User: One feature of this target's site stands out: an exposed aromatic ring near the start of the chain, with acidic side chains close by. The target is a fungal histidine phosphotransfer protein, and the binder is a 94-residue minibinder. Here are the two sequences.
Target: MDDEDDHEFSHSIVLDYFKQAETTFEDMDIALEAKNLRELSRLGHFLKGSSAAIGLRKVKATCEKIQNIGNCKDGENVLTVKDALSRIIPLLPQVKAEYFEAEEYLKTFYEEQEGR
Starting binder: QQLPEDYARMVADNMEAQGEAYFEAALEVVPGPDLDDDDEDDDDDLIARLERKEANGELSGPAWVGLQLLRNFKRYPRVRRLLRRAKRRVRRRQ

Predicted complex (target, then binder):
Amino acid sequence: MDDEDDHEFSHSIVLDYFKQAETTFEDMDIALEAKNLRELSRLGHFLKGSSAAIGLRKVKATCEKIQNIGNCKDGENVLTVKDALSRIIPLLPQVKAEYFEAEEYLKTFYEEQEGR
Amino acid sequence: QQLPEDYARMVADNMEAQGEAYFEAALEVVPGPDLDDDDEDDDDDLIARLERKEANGELSGPAWVGLQLLRNFKRYPRVRRLLRRAKRRVRRRQ
């Protein structure tokens, strides 16, 4: 397997992911302000899948929580709408922080690979 | 979260392992998918249909990944093999 092919392949997908993730976070903010749990669950499910594909495990895990809580579930427990909304409020800044940490690392990673 | 030192290889291995499933997800979202195994011109129509779904917020994450593989790498032999396998799976379910 040629390392240049892997680098070009992963880098292109990661760049597309950055654009989509930023849009998704904006949509999550809008959905939370509107108290739209179904949309929050949909967006969490979407970003969970794309984050998993590029190995961002923390982002994936937090998106899964958003997905499940947006569906009014926490493990075996059923949540009220009010409880679900209150639990999602801290998860949005958490997933954004996890994302920006990964984004900074990946930008540096690909910059170093190009320079070498 | 720490990322592996050989991150590019990890992503490429995942796309090889999961690519058929990503393409299956993409093919299930568009009506009348082209099931001809090896026609690159039909792939452009597939991409255009998926881009319309993307614009409407109608793609799952896996389907979105499938779109990125086609958009950027449709001419790579490994991508074409994965798409061919996915087309056969979708056909069997019909």
What does the starting binder do with that ring?

Expert: The ring is the target's F9, with D6 and E8 as its acidic neighbours. The binder's M15, L69 and F73 rest against F9, while its R78 forms a salt bridge with D6 and its Y76 hydrogen-bonds to E8. Farther along, the binder's Y7 and L3 reach a greasy patch around the target's I54, Y105 and L106. All structures here are computed, and each change in binding is likewise a prediction, not a measurement.

User: Start with three mutations together: A to R at position 12 in helix 1, Y to F at position 76 in a loop, and R to F at position 78 in helix 4. Is binding to the target predicted to be enhanced by this variant?

Expert: No, it is predicted to be essentially unaltered, so the parent sequence stays. A12 touches the target's D6, and R12 adds a salt bridge to it. F76 loses the hydrogen bond to E8 but lies against E8 and F9. F78 gives up its own salt bridge with D6 and rests on F9. One charge pair with D6 replaces another, which may be why little changes.

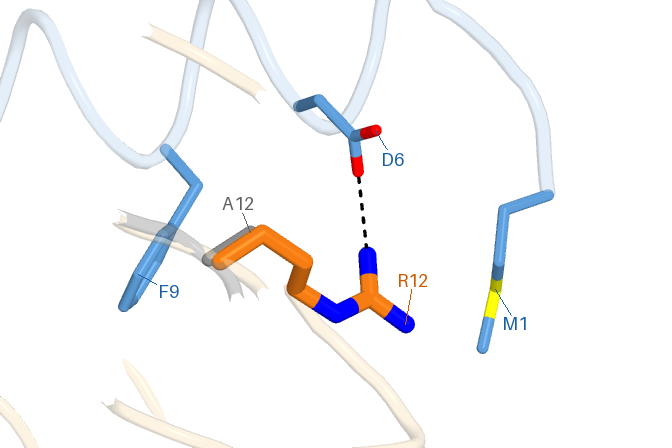
Close-up of A to R at position 12, with the old side chain in gray, the new one in orange and the target's M1, D6 and F9 in blue. The close-ups each come from a single predicted structure, whose polar contacts are dashed; a bond that most other predictions lack is treated as absent in the text.

User: Next, Q to H at position 18, in helix 1. Does it hurt or help the binder's predicted binding?

Expert: Neither, according to the prediction, and the parent sequence is kept. Neither Q18 nor H18 has a steady contact with the target. The binder's F73 picks up a contact with I13, but the side chain that changes sits away from the interface, which probably explains the flat result.

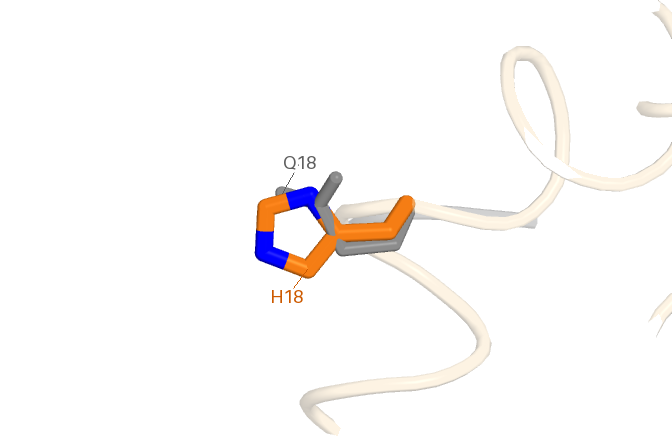
Close-up of Q to H at position 18, where no target residue is close enough to be drawn.

User: Now E to P at position 5, in the loop before helix 1. Is it predicted to raise binding?

Expert: It isn't; predicted binding is flat, and the parent sequence is unchanged. Both E5 and P5 only graze the target's F109. With so little contact on either side of the swap, there is probably little to gain or lose.

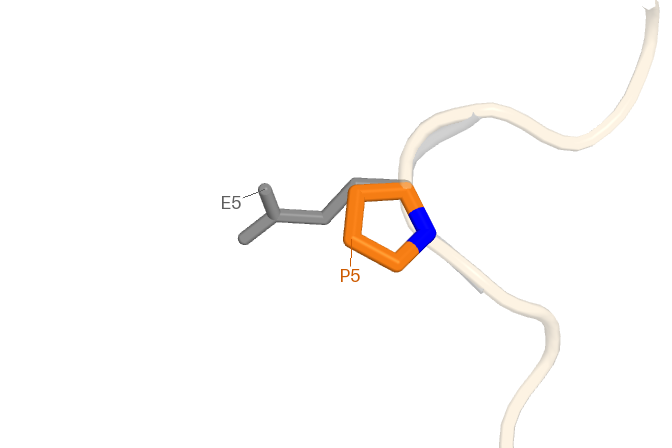
Close-up of E to P at position 5, where no target residue is close enough to be drawn.

User: Another set of three: F to L at position 23 in helix 1, E to L at position 54 in helix 2, and N to K at position 72 in helix 3. Does this variant bring about stronger predicted binding than the parent sequence?

Expert: Yes, stronger binding is predicted, and all three mutations join the parent sequence. Position 23 has no steady target contact before or after. E54 hardly meets Q20, whereas L54 rests on Q20 and F46. N72 hydrogen-bonds to S12 and D16; K72 instead forms a salt bridge with D16 and lies along F9, S12 and I13. A positive charge facing an acidic residue is a plausible contributor, but the three mutations are not tested apart.

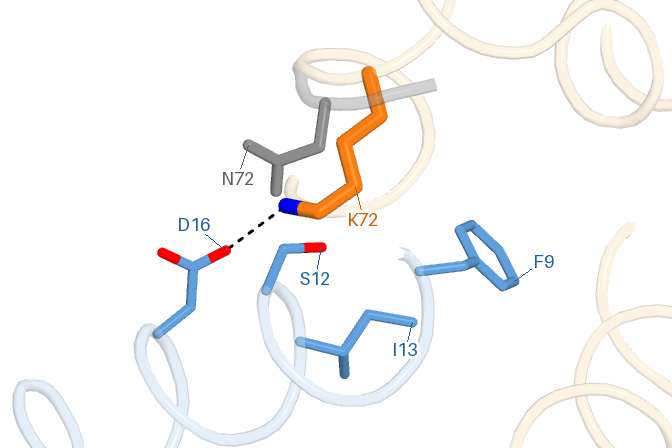
Close-up of N to K at position 72, with the target's F9, S12, I13 and D16.

User: From that new parent, take Y to F at position 7 and V to A at position 11, both in helix 1, plus L to M at position 69 in helix 3. Would swapping the parent sequence for this variant improve the predicted hit?

Expert: No, it is a large predicted setback, and the parent sequence stays. Y7 hydrogen-bonds to the backbone of I54 and lies against V14, L106, F109 and Y110. F7 has no hydroxyl for that bond, and it keeps V14 but loses the other three. A11 loses I54 and only brushes S10, while M69 still rests on F9. The binder also shifts on the target. The lost hydroxyl and the smaller side chain at position 11 may both matter, but the set does not separate them.

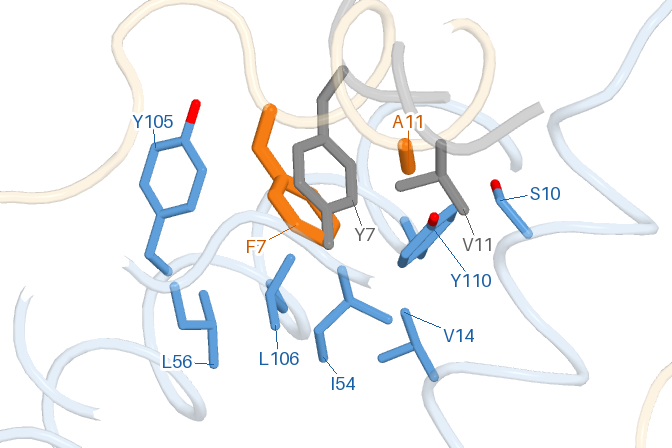
Close-up of Y to F at position 7 and V to A at position 11, with the target's S10, V14, I54, L56, Y105, L106 and Y110.

User: Try Q to N at position 2, in the leading loop. Is binding to the target predicted to be enhanced?

Expert: No, it is predicted to be essentially unaltered, with no change of parent sequence. Q2 has no steady target contact, and N2 makes only a faint one with R57. Both side chains are polar and uncharged, so a small effect seems reasonable.

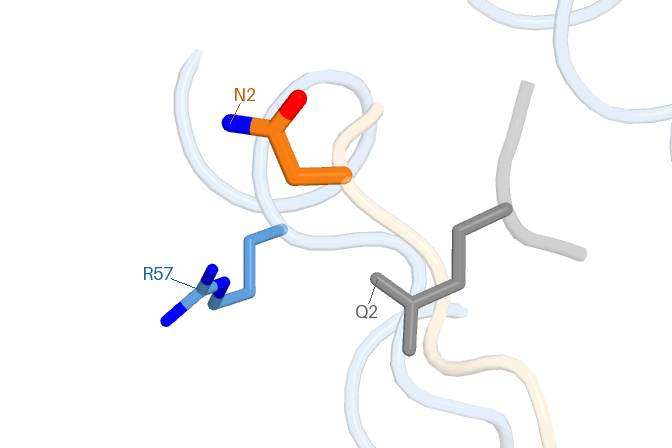
Close-up of Q to N at position 2, with the old binder laid onto the new pose and the target's R57 shown.

User: One position along, L to F at position 3. Does that hurt or help predicted binding?

Expert: It helps, by a plain margin in the prediction, and F3 enters the parent sequence. L3 touches only Y105 in this parent, while F3 reaches L56, A102 and Y105. This is a single mutation, so the gain belongs to it. The likely reason is that a larger aromatic side chain covers more of this greasy patch.

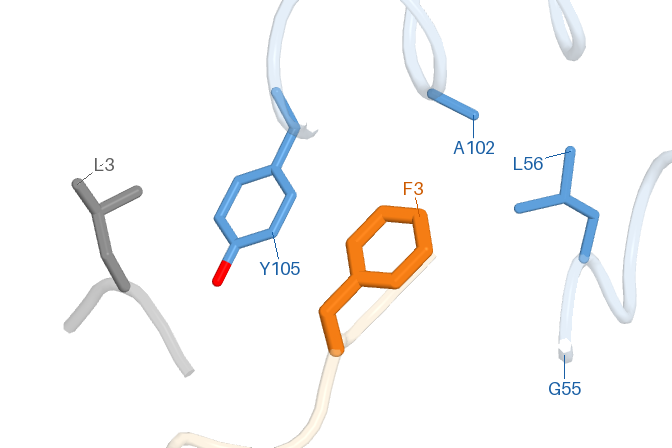
Close-up of L to F at position 3, with the old binder laid onto the new pose and the target's G55, L56, A102 and Y105 shown.

User: With F3 in place, consider E to P at position 5 again. Is it predicted to raise binding now?

Expert: It isn't; predicted binding is flat again, and the parent sequence holds. Position 5 still only grazes F109 with either residue. The binder's Q1 gains a hydrogen bond to the backbone of K58, but that brings no predicted benefit.

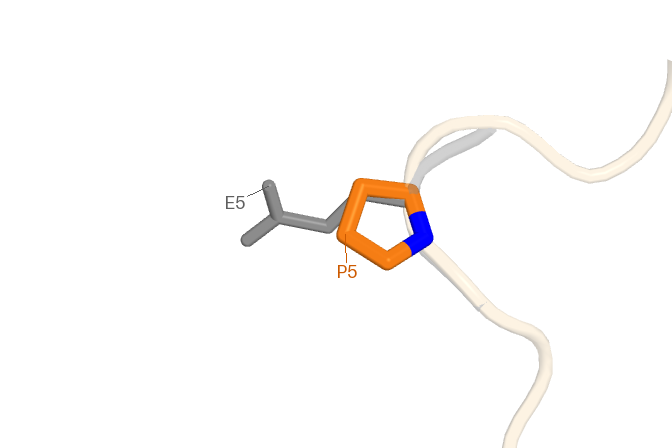
Close-up of E to P at position 5 in the newer parent, where no target residue is close enough to be drawn.

User: Take Y to F at position 76 by itself. Does it bring about stronger predicted binding than the parent sequence?

Expert: No; predicted binding matches the parent sequence, which is retained. Y76 rests on F9 here, and F76 rests on F9 and E8. Y76 makes no hydrogen bond to the target in this parent, so losing its hydroxyl probably costs little.

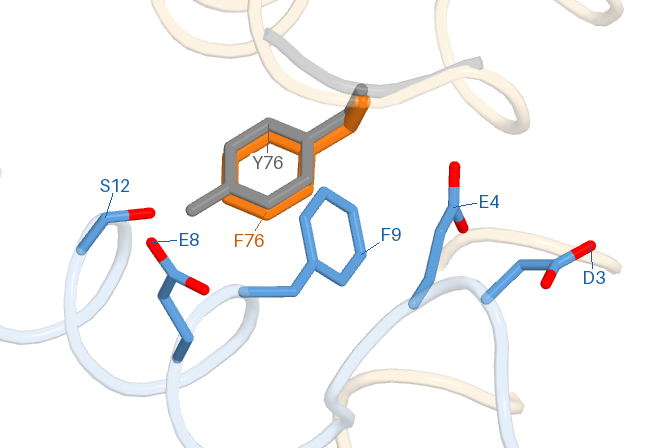
Close-up of Y to F at position 76, with the target's D3, E4, E8, F9 and S12.

User: Now combine F to L at position 3, A to R at position 12 and Y to F at position 76. Would this variant improve the predicted hit?

Expert: No, it is a predicted setback, so the parent sequence stands. L3 keeps L56 and Y105 and meets L106, but loses A102. R12 gains a salt bridge with D6, while R78 loses both its salt bridge with D6 and its contact with F9. F76 no longer has a steady target contact. The smaller side chain at position 3 may contribute, since the reverse change helps when made alone, but this set cannot prove it.

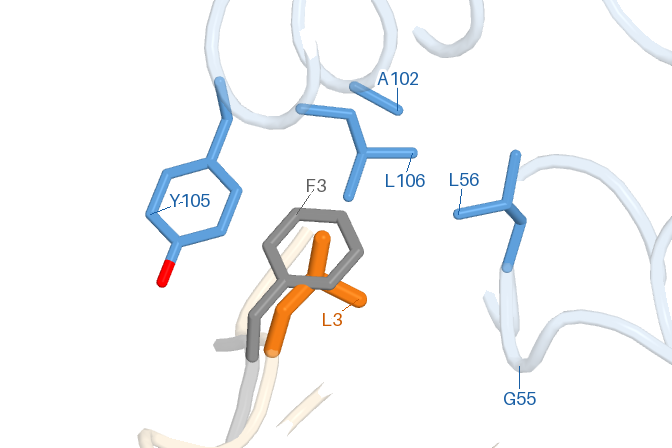
Close-up of F to L at position 3, with the target's G55, L56, A102, Y105 and L106.

User: Return to position 2, with Q to N in the current parent. Is binding predicted to be enhanced this time?

Expert: No, it is predicted to be essentially unaltered, and Q2 remains in the parent sequence. Q2 has no steady contact, whereas N2 forms a hydrogen bond to R57 through its own backbone. Since the new bond does not use the asparagine side chain, it says little in favour of asparagine here.

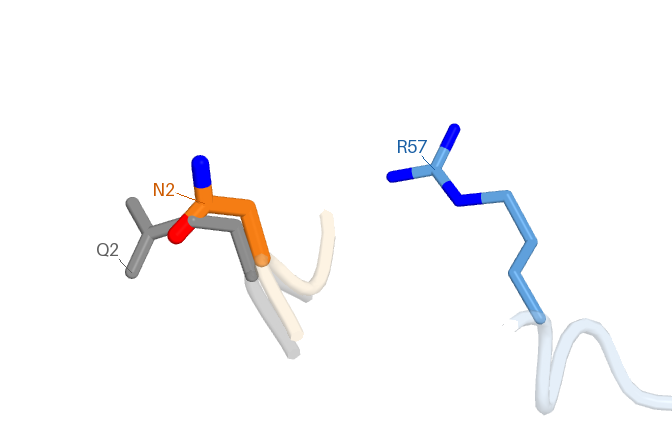
Close-up of Q to N at position 2 in the newer parent, with the target's R57.

User: Next, A to R at position 12, I to V at position 47 in helix 2, and R to F at position 78. Does this set hurt or help predicted binding?

Expert: Neither; the prediction is level, and the parent sequence is kept. R12 forms salt bridges with D5 and D6 and touches M1 and F9. F78 keeps F9 but loses the salt bridge R78 has with D6. Position 47 has no steady target contact either way. Elsewhere V11 loses I54, and W64 loses its hydrogen bond to Q20. The new charge pairs may simply be offset by these losses.

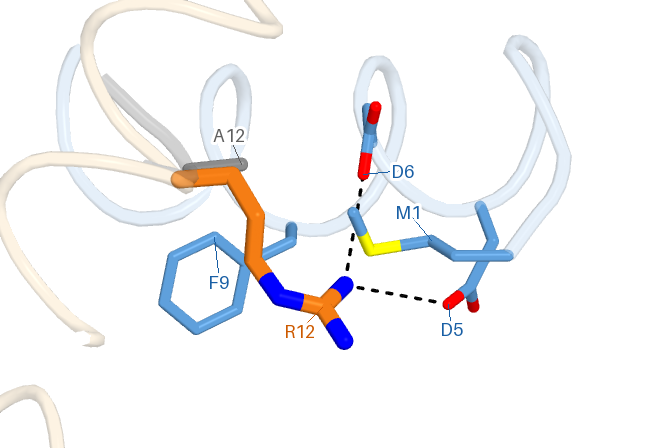
Close-up of A to R at position 12 in the newer parent, with the target's M1, D5, D6 and F9.

User: Then F to L at position 3, with G to N at position 61 and R to P at position 75, both in helix 3. Is this variant predicted to raise binding?

Expert: It isn't; it lowers predicted binding by a large margin, and the parent sequence stays. L3 loses L56 and A102, though it meets L106. N61 turns to H45, away from the F46, G49 and S50 that G61 lightly touches. P75 loses the salt bridge R75 makes with E8. The binder shifts, and L54 loses F46. Proline tends to disrupt a helix, so it is a reasonable suspect, though not an isolated one.

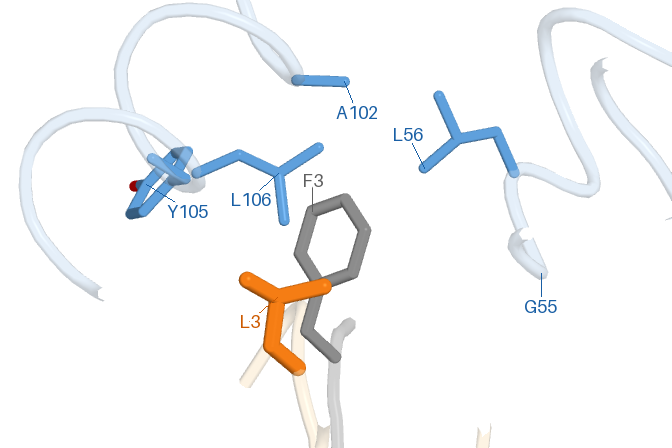
Close-up of F to L at position 3 in the second set containing it, with the target's G55, L56, A102, Y105 and L106.

User: What about W to F at position 64, in helix 3? Does it bring about stronger predicted binding than the parent sequence?

Expert: No; predicted binding matches the parent sequence, and W64 remains. W64 lies against D16, Y17, Q20, F46 and S50 and hydrogen-bonds to Q20. F64 keeps Q20, F46 and S50 in contact but loses the rest. Nearby, Q68 gains a hydrogen bond to the backbone of I13, and R71 gains a salt bridge with D16. Those gains may compensate for the smaller ring.

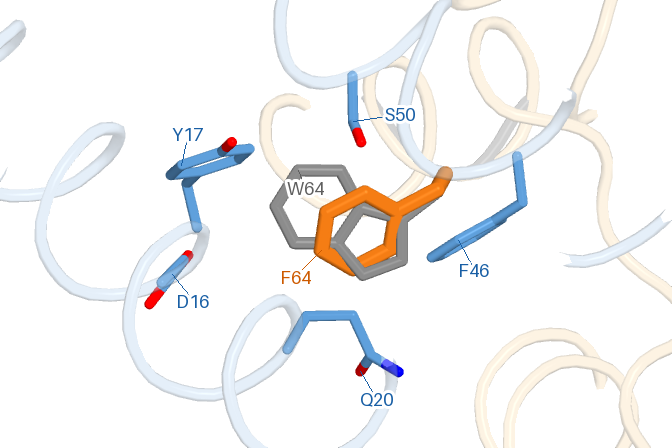
Close-up of W to F at position 64, with the target's D16, Y17, Q20, F46 and S50.

User: Consider D to L at position 6 in the first loop, S to F at position 60 in the loop before helix 3, and K to R at position 72. Would this variant improve the predicted hit?

Expert: No, it is a large predicted setback, and the parent sequence holds. R72 keeps the salt bridge with D16 and adds hydrogen bonds to S12 and contact with F9. The binder's D6 only grazes H7, and L6 has no steady contact. F60 meets H45, where S60 only brushes F46. Meanwhile F3 loses A102 and Y105. The bulk of F60 may disturb the fit, but the contacts do not settle which mutation is to blame.

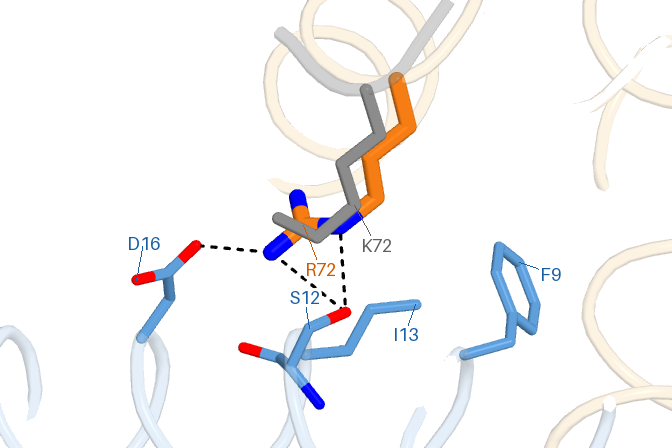
Close-up of K to R at position 72, with the target's F9, S12, I13 and D16.

User: Now A to L at position 8, in helix 1. Is binding to the target predicted to be enhanced?

Expert: No, it is predicted to be diminished, and A8 is kept. A8 touches D6, H7 and F109. L8 keeps H7 and F109 and gains Y110, but loses D6, and neighbouring Y7 loses V14. This mutation is alone, so the loss is its own. Leucine's extra size probably fits poorly here, despite the added greasy contact.

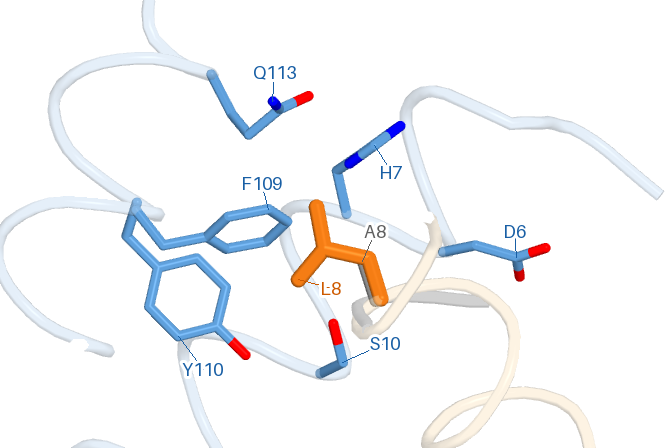
Close-up of A to L at position 8, with the target's D6, H7, S10, F109, Y110 and Q113.

User: Another set: E to Y at position 5, Y to W at position 22 in helix 1, and K to R at position 72. Does it hurt or help predicted binding?

Expert: It hurts, by a plain margin in the prediction, so the parent sequence stays. Y5 still only grazes F109, and W22 touches A53 just as Y22 does. R72 again keeps D16 and adds hydrogen bonds to S12. Elsewhere M15 loses A53, and W64 loses its hydrogen bond to Q20. The direct contacts at the three changed positions do not explain the drop.

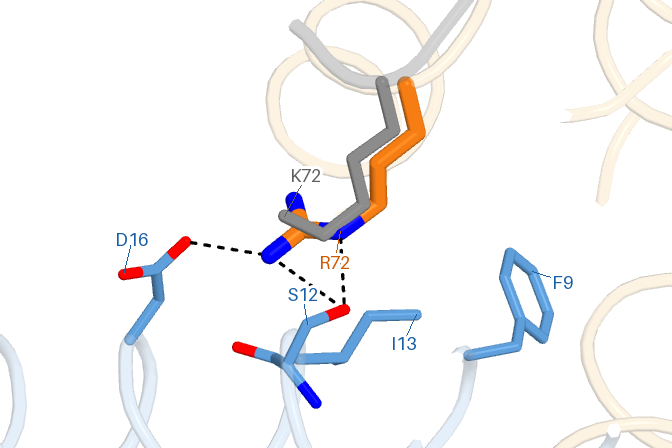
Close-up of K to R at position 72 in the set with positions 5 and 22, with the target's F9, S12, I13 and D16.

User: And Q to E at position 1, G to R at position 61, and Y to F at position 76? Is this variant predicted to raise binding?

Expert: It isn't; it lowers predicted binding, and the parent sequence is unchanged. Q1 hydrogen-bonds to the backbone of G55 and R57, while E1 does so to R57 and K58. R61 loses the light contacts G61 makes with F46, G49 and S50. F76 rests on E8, F9 and S12. The binder shifts, and F3 loses A102. Y to F at position 76 is neutral alone, so suspicion falls on the other two mutations, without separating them.

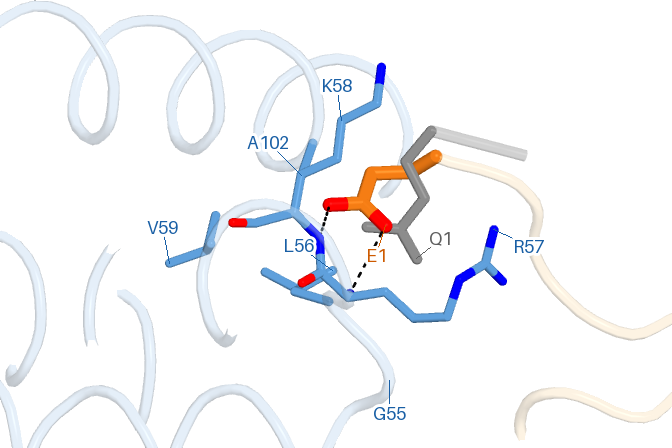
Close-up of Q to E at position 1, with the target's G55, L56, R57, K58, V59 and A102.

User: So which sequence is best overall?

Expert: It is the parent sequence as it now stands: the starting binder with L23, L54 and K72 from one set, and F3 added alone. It is predicted to bind far better than the start, though whether it really binds is unknown.
Final binder: QQFPEDYARMVADNMEAQGEAYLEAALEVVPGPDLDDDDEDDDDDLIARLERKLANGELSGPAWVGLQLLRKFKRYPRVRRLLRRAKRRVRRRQ

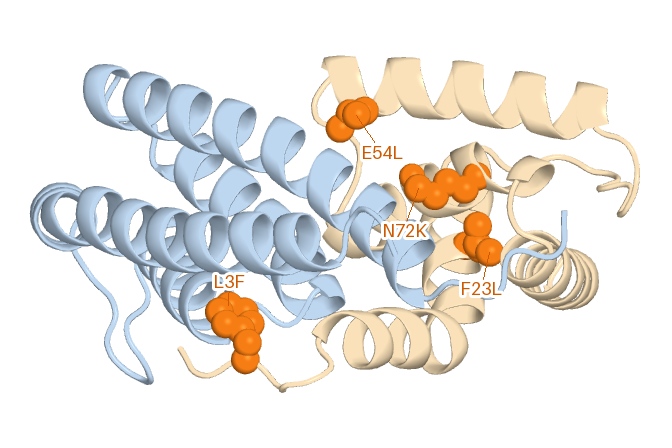
The whole final complex, with the target in pale blue, the binder in pale orange and the side chains that differ from the start as orange spheres.

User: What does this target want from a binder?

Expert: The predictions favor a large aromatic at position 3, against the target's L56, A102 and Y105; phenylalanine beats leucine there when tested alone. They also favor keeping Y7, which fills the patch around I54, L106 and F109 and hydrogen-bonds to the backbone of I54, though its loss is tested only alongside other mutations. Position 8 needs a small side chain, since leucine alone weakens predicted binding.

Along the acidic face, positive side chains suit the target: K72 pairs with D16, R75 with E8 and R78 with D6. K72 arrives in a helpful set with L54, which rests on F46, so the credit is shared. Arginine at position 72 keeps the charge pair but appears only in sets that do worse. Extra charge is no guarantee either: R12 reaches D6 without any predicted gain in the sets tested.

Around F9, the binder wants greasy or aromatic contact from M15, L69 and position 76, where tyrosine and phenylalanine are equivalent when swapped alone. Position 64 takes tryptophan or phenylalanine. Positions 2 and 18 tolerate the single changes tried, as does position 5 with proline, so they offer little leverage.

What to avoid, with less certainty because the mutations come in sets, is proline within helix 3 at position 75, bulk at positions 60 and 61, and trimming V11 together with the hydroxyl of Y7.